Scientist: The target is an AraC family transcriptional regulator from a Synechococcus strain, and the binder is a nanobody.

The target sequence is: MDDLGRTIFSSRSSISQSCREQVGIGPMALLKQIRLQQVHHALRHREKRQLLACDTVQEVANHFGFHSRNHFARDYRNLFGEAPRQTLARSAA

The starting nanobody is: QVQLVESGGGLVQVGGSLRLSCVVSGSFLGLKLMGWYRQAPGKRREMVADIATFGNANYAGSVKGRFTISRDNAKKTSYLQMNNVKPEDTGVYYCRLSADRDYWGQGTQVTVSS

Backbone model:
Amino acid sequence: MDDLGRTIFSSRSSISQSCREQVGIGPMALLKQIRLQQVHHALRHREKRQLLACDTVQEVANHFGFHSRNHFARDYRNLFGEAPRQTLARSAA
Amino acid sequence: QVQLVESGGGLVQVGGSLRLSCVVSGSFLGLKLMGWYRQAPGKRREMVADIATFGNANYAGSVKGRFTISRDNAKKTSYLQMNNVKPEDTGVYYCRLSADRDYWGQGTQVTVSS
């Protein structure tokens, strides 16, 4: 955490300006989007969940750093248009 | 400051078509969900359709198969294509942007007449 956070913060102002110009969001929001995509991938793929030793939405979310259920659920739906449990249910079929 | 401006409303005959547009200013793209809601006189505002950042769309059962939501991220615009409209589609249509909070437009009137 500190090493990742320090790396990001040490160049934050330059990265923040470039991210806004290139992707239309700040670097912390882009990182959140990347982490949510990692959650989505793990929920879709049982083999990934087995490698992570995660079985539930909560466990997968926690693994990728999401500890607030309300914020996570909103952001996930905003990005993917479905609830995390719906993504998980589709992978079991 | 985030602002949403709806356009394209008006009078349309039963069975006809209408296309609504919503332009967003002052927001970042990304984790945002865009949607359309409607309110008939004396009724609660109800969801019509929404579309997620990556393009997955959801529809109210009453409009599924007749309405199509889409978005153009470069133009910061969402569209609601309304086909085969019915009298019960009459109401004020509001654009919604879900982000750090909900942002709403002022609404555009749609009136379906026979």

Which part of the target are we looking at?

Colleague: A surface formed by helical residues from Ala29 to Gln37 and from Arg74 to Phe80, with their adjoining loops. Numbering runs sequentially along each chain, without an antibody scheme. Every structure here is predicted, and every outcome comes from comparing computed interfaces, not from measurement.

Scientist: What do L29P and L31F in CDR1 do?

Colleague: This variant ranks higher than the start and becomes the current lead. The starting nanobody has no reliable placement, but now its Phe31 lies against target Lys32, Gln33, Leu36, Asp75 and Leu79, with a backbone hydrogen bond to Asn78. Pro29 makes no lasting contact. The aromatic ring plausibly provides an anchor, though neither mutation is tested alone here.

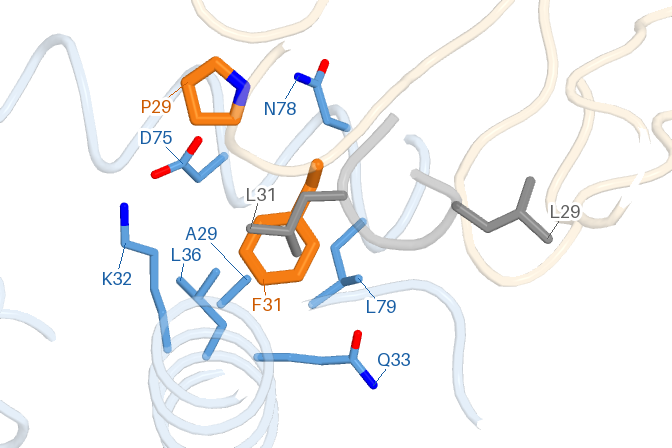
L31F and L29P near target Lys32, Leu36 and Leu79, with old side chains gray, new ones orange and target residues blue. Dashes in these pictures mark polar contacts in a single prediction; the text goes by what most predictions agree on, which may be fewer bonds.

Scientist: What about N58T in CDR2?

Colleague: It scores far below the current lead. The binder's Asn58 hydrogen-bonds to the backbone of target Gly81, and with threonine the complex becomes uncertain. The shorter, branched side chain may be unable to make that bond.

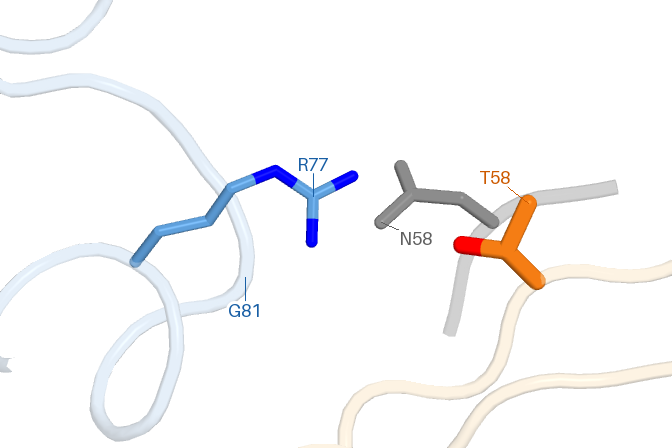
N58T beside target Arg77 and Gly81.

Scientist: And K32S in CDR1 with R101Y in CDR3?

Colleague: The pair ranks lower. In the current lead, Lys32 only grazes target Asn78, as Arg101 does target Arg74, yet the variant has no dependable placement. Such light contacts don't explain the loss.

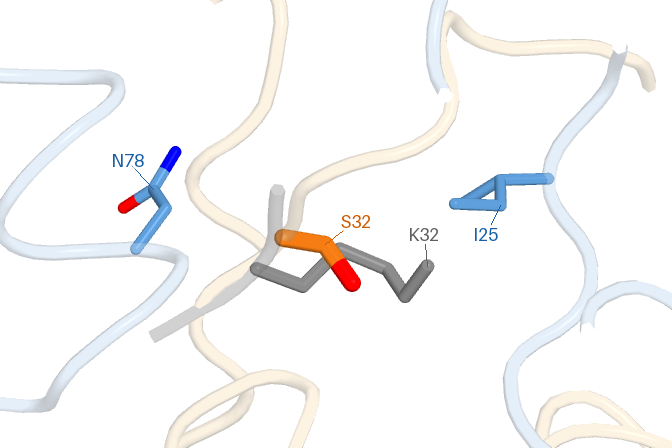
K32S with target Ile25 and Asn78.

Scientist: How does N58R fare with D100E?

Colleague: That combination is predicted to be very harmful. Its docking is uncertain. The binder's Asp100 only brushes target Arg74, so replacing Asn58, with its bond to target Gly81, is the likelier cause. That inference fits the threonine result, although D100E may contribute.

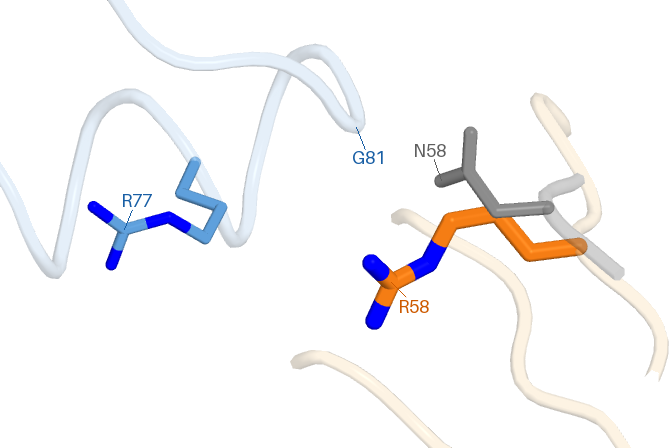
N58R near target Arg77 and Gly81.

Scientist: Suppose we combine F54Y in CDR2 with D100N.

Colleague: The variant scores below the current lead. The binder's Phe54 rests against target Gln33, Gln37, Leu79 and Phe80, and its backbone bonds to that of Leu79. After the mutations, no clear arrangement emerges. Either the added hydroxyl or the lost negative charge could be responsible.

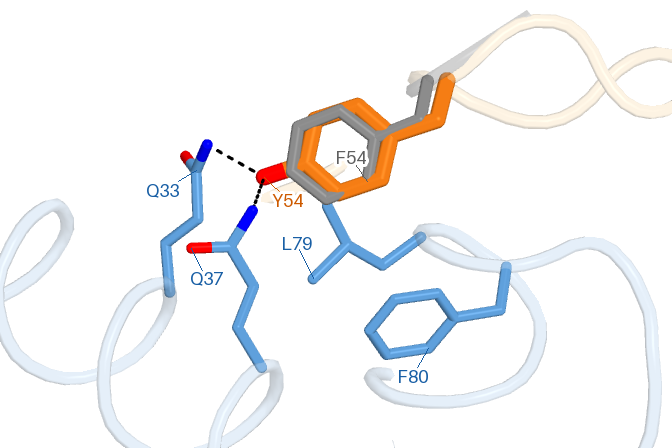
F54Y among target Gln33, Gln37, Leu79 and Phe80.

Scientist: What happens with F31I and D50W?

Colleague: They rank far lower. The binder gives up both the Phe31 ring and a salt bridge from Asp50 in CDR2 to target Arg77, and it can no longer be placed reliably. Isoleucine offers less flat surface and tryptophan has no charge, but their effects can't be separated.

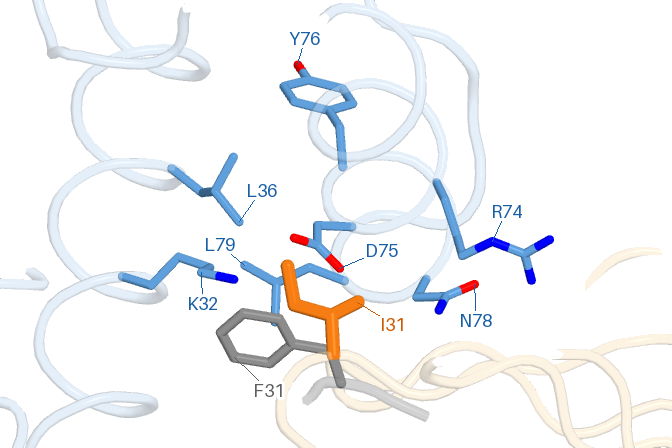
F31I, with the variant laid onto the earlier design's pose, near target Leu36, Asp75 and Leu79.

Scientist: And F54L by itself?

Colleague: It is predicted to be helpful and joins the current lead. Leu54 keeps the backbone bond to target Leu79 and the contact with Leu79 and Phe80, while letting go of Gln33 and Gln37. The binder's Phe31 also settles against target Asn78. A smaller hydrophobic side chain may fit the nonpolar patch without crowding the glutamines.

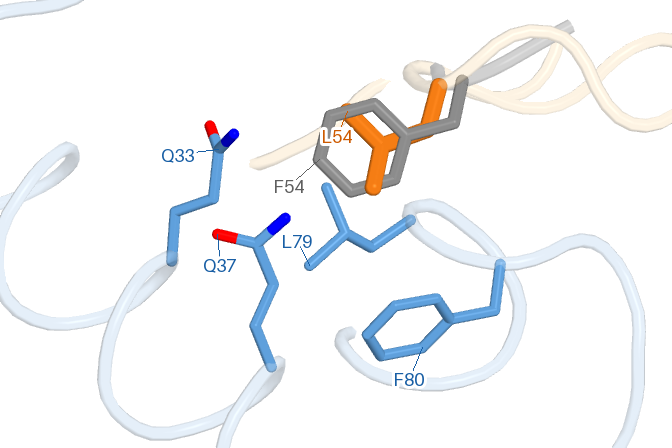
F54L with target Gln33, Gln37, Leu79 and Phe80.

Scientist: What comes of N56G with R101I?

Colleague: This variant falls far below the current lead. Asn56 in CDR2 hydrogen-bonds to the backbone of target Phe80, whereas Arg101 hardly meets target Arg74. With both replaced, the binding arrangement is unresolved. Glycine removes a side chain and may loosen the loop, though it isn't isolated here.

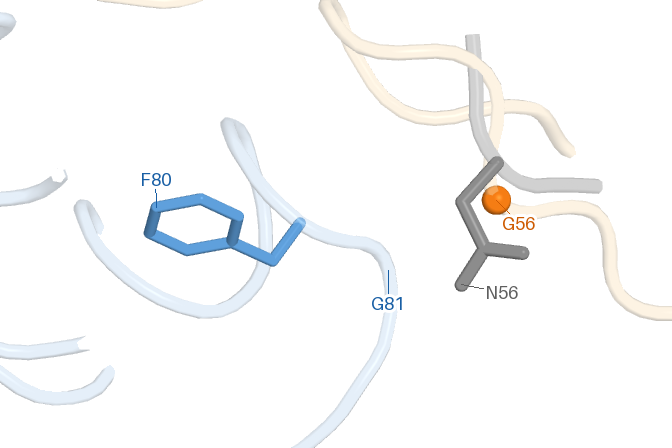
N56G beside target Phe80 and Gly81.

Scientist: How about T53W and N56K, both in CDR2?

Colleague: Together they score above the current lead, and both are carried forward. Trp53 loses threonine's side-chain bond to the backbone of target Asn78, but keeps the bond between their backbones and the Leu79 contact, and reaches Ile25. Lys56 trades the bond to target Phe80 for contact with Gly81 and a salt bridge to Glu82. The binder's Phe31 also meets target Ala29. Broader nonpolar contact and charge pairing could both contribute.

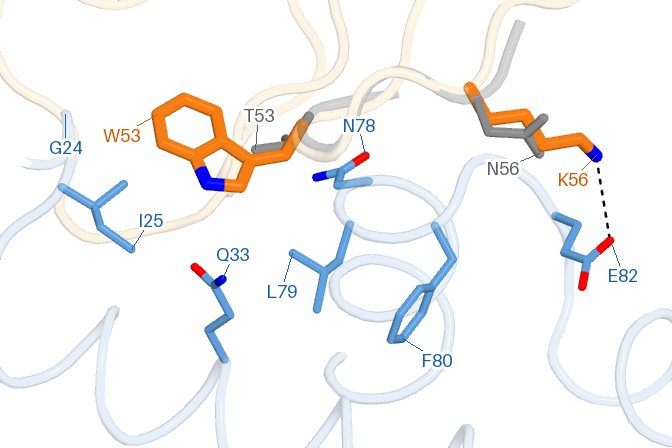
T53W and N56K with target Ile25, Asn78, Leu79 and Glu82.

Scientist: What does K32Y do in CDR1?

Colleague: It ranks higher and becomes the current lead. The binder's Lys32 skims target Gly24, Ile25 and Asn78, and Tyr32 skims only Asn78, so direct contact doesn't explain the gain. Elsewhere, Pro29 gains a backbone bond to target Gly26, Phe31 leaves target Ala29, and both Phe31 and Ala99 lose backbone bonds to target Asn78. The loop may be sitting differently.

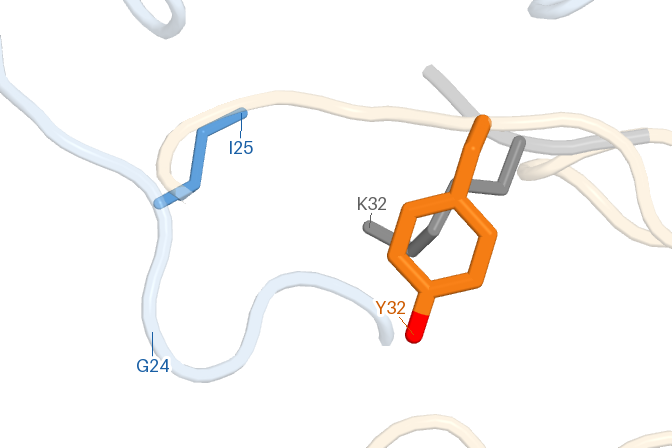
K32Y near target Gly24 and Ile25.

Scientist: And A52G in CDR2?

Colleague: It is predicted to be harmless but no improvement, so alanine stays. Ala52 sits against target Phe80, while glycine only brushes Asn78, Leu79 and Gly81. New backbone bonds from Trp53 to target Leu79 and Ala99 to target Asn78, plus Lys56 pressing against target Glu82, may offset the missing methyl group.

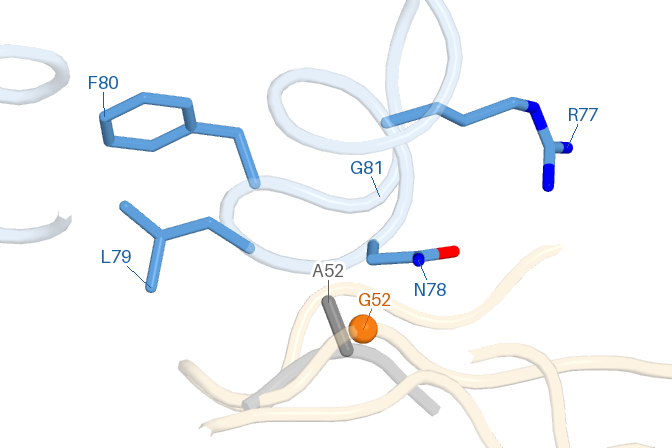
A52G alongside target Asn78, Leu79, Phe80 and Gly81.

Scientist: What about Y32W?

Colleague: It ranks about level, and Tyr32 is kept. Either ring makes only glancing contact with target Asn78, although with tryptophan the binder's Ala99 regains its backbone bond to that residue. The position seems to accept either aromatic.

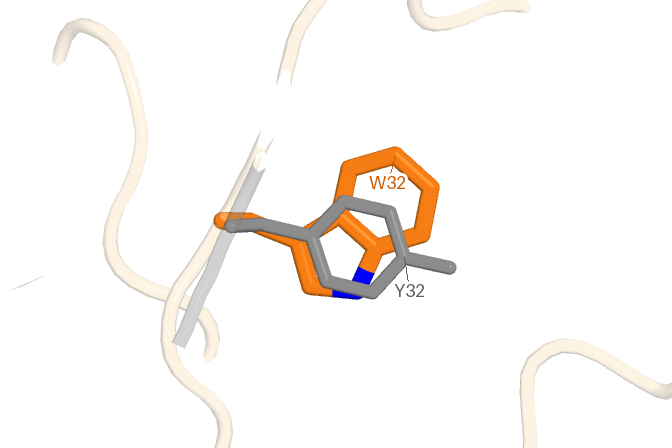
Y32W, with no target residue close enough to be drawn.

Scientist: How does F28R in CDR1 compare?

Colleague: It scores about the same and isn't adopted. Both side chains scarcely reach target Gly24, and the bond from Ala99 to target Asn78 again returns without a benefit. Tolerance of such different chemistry suggests that position 28 is peripheral.

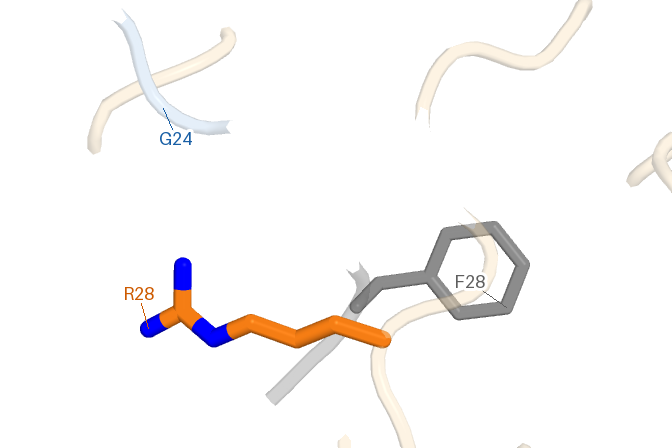
F28R near target Gly24.

Scientist: What is the effect of K56Y?

Colleague: It is predicted to be strongly harmful. Tyr56 lies against target Phe80, giving up lysine's Gly81 contact and Glu82 salt bridge. In CDR3, Ser98 loses its hydrogen bond and Asp102 its salt bridge to target Arg74. Trp53 gains contacts with target Gly24 and Gln33, Leu54 meets target Gln37, and the binder's Arg96 no longer sits near the like charge of Arg74, but these don't compensate. The lysine may help orient the whole nanobody.

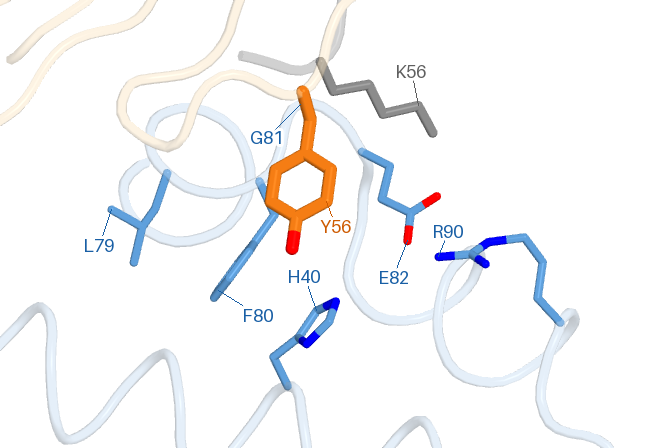
K56Y with target Phe80, Gly81 and Glu82.

Scientist: And L54Y together with S98T in CDR3?

Colleague: That variant ranks far lower. Tyr54 keeps leucine's contacts and adds packing and hydrogen bonds with target Gln33 and Gln37. Thr98 retains the backbone bond to target Asn78 but loses serine's side-chain bonds to Arg74 and Asn78. Target Arg74 also parts from the binder's Asp102 and Arg96. Losing the polar links may outweigh the new contacts, though either mutation could cause it.

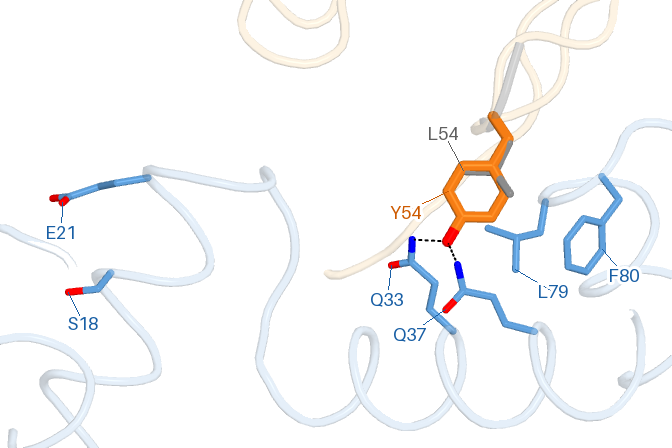
L54Y among target Gln33, Gln37, Leu79 and Phe80.

Scientist: What do A99Y and R101D do in CDR3?

Colleague: They score below the current lead. Tyr99 leans on target Arg74, which alanine only grazes, and Asp101 has no persistent contact. Phe31 regains its backbone bond to target Asn78, Trp53 meets target Gly24, and Arg96 leaves the vicinity of Arg74. However, the bonds from Pro29 to target Gly26 and Asn58 to target Gly81 disappear, which may account for the decline.

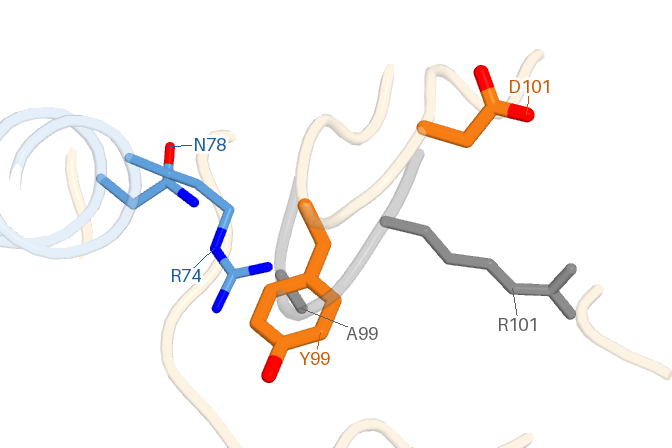
A99Y and R101D near target Arg74 and Asn78.

Scientist: What about P29L, restoring the starting residue?

Colleague: The ranking is essentially unchanged, so proline stays. Leu29 keeps the backbone bond to target Gly26 and adds contact with Arg20. Proline appears dispensable in this background, which hints that Phe31 drives the gain from L29P and L31F.

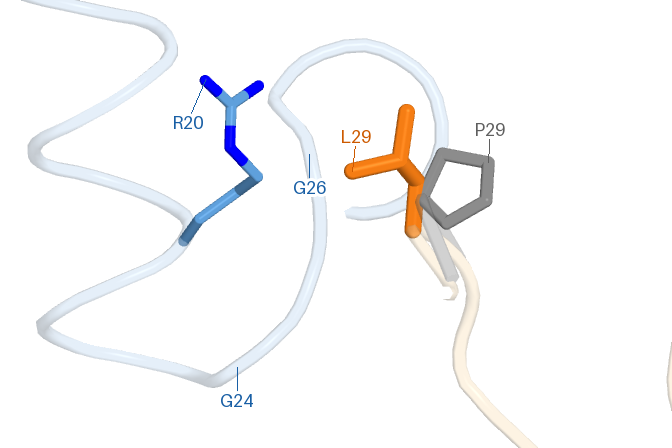
P29L with target Arg20, Gly24 and Gly26.

Scientist: Which design is best overall?

Colleague: The one carrying L29P, L31F, K32Y, T53W, F54L and N56K. It ranks far higher than the start and has a confidently predicted interface, though whether it really binds is unknown.

Its sequence is: QVQLVESGGGLVQVGGSLRLSCVVSGSFPGFYLMGWYRQAPGKRREMVADIAWLGKANYAGSVKGRFTISRDNAKKTSYLQMNNVKPEDTGVYYCRLSADRDYWGQGTQVTVSS

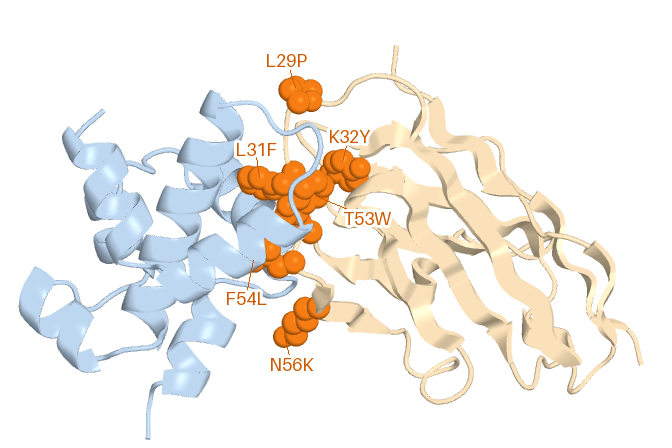
The final complex, with the target pale blue, the binder pale orange and side chains that differ from the start as orange spheres.

Scientist: So what does this target want from a binder?

Colleague: The predictions favor a hydrophobic center around target Leu79. The binder supplies an aromatic Phe31 that contacts both helices, a broad Trp53, and a compact Leu54 that also meets target Phe80. Backbone bonds from positions 53 and 54 to target Asn78 and Leu79 secure CDR2. Nearby, binder position 32 does better with tyrosine or tryptophan than lysine, despite little direct contact.

Around that center, they favor matched polar partners: binder Asp50 with target Arg77, Lys56 with Glu82, Asp102 with Arg74, Asn58 with the Gly81 backbone, and a small Ser98 with Arg74 and Asn78. Single mutations support Lys56 and Asn58, while the others rest on modelled contacts or paired mutations. Binder positions 28, 29 and 52 tolerate the alternatives tried.

The predictions argue against replacing Asn58 or putting tyrosine at 56, and less firmly against tyrosine at 54, which appears only in pairs. They disfavor extra packing that comes at the cost of the surrounding hydrogen bonds and salt bridges.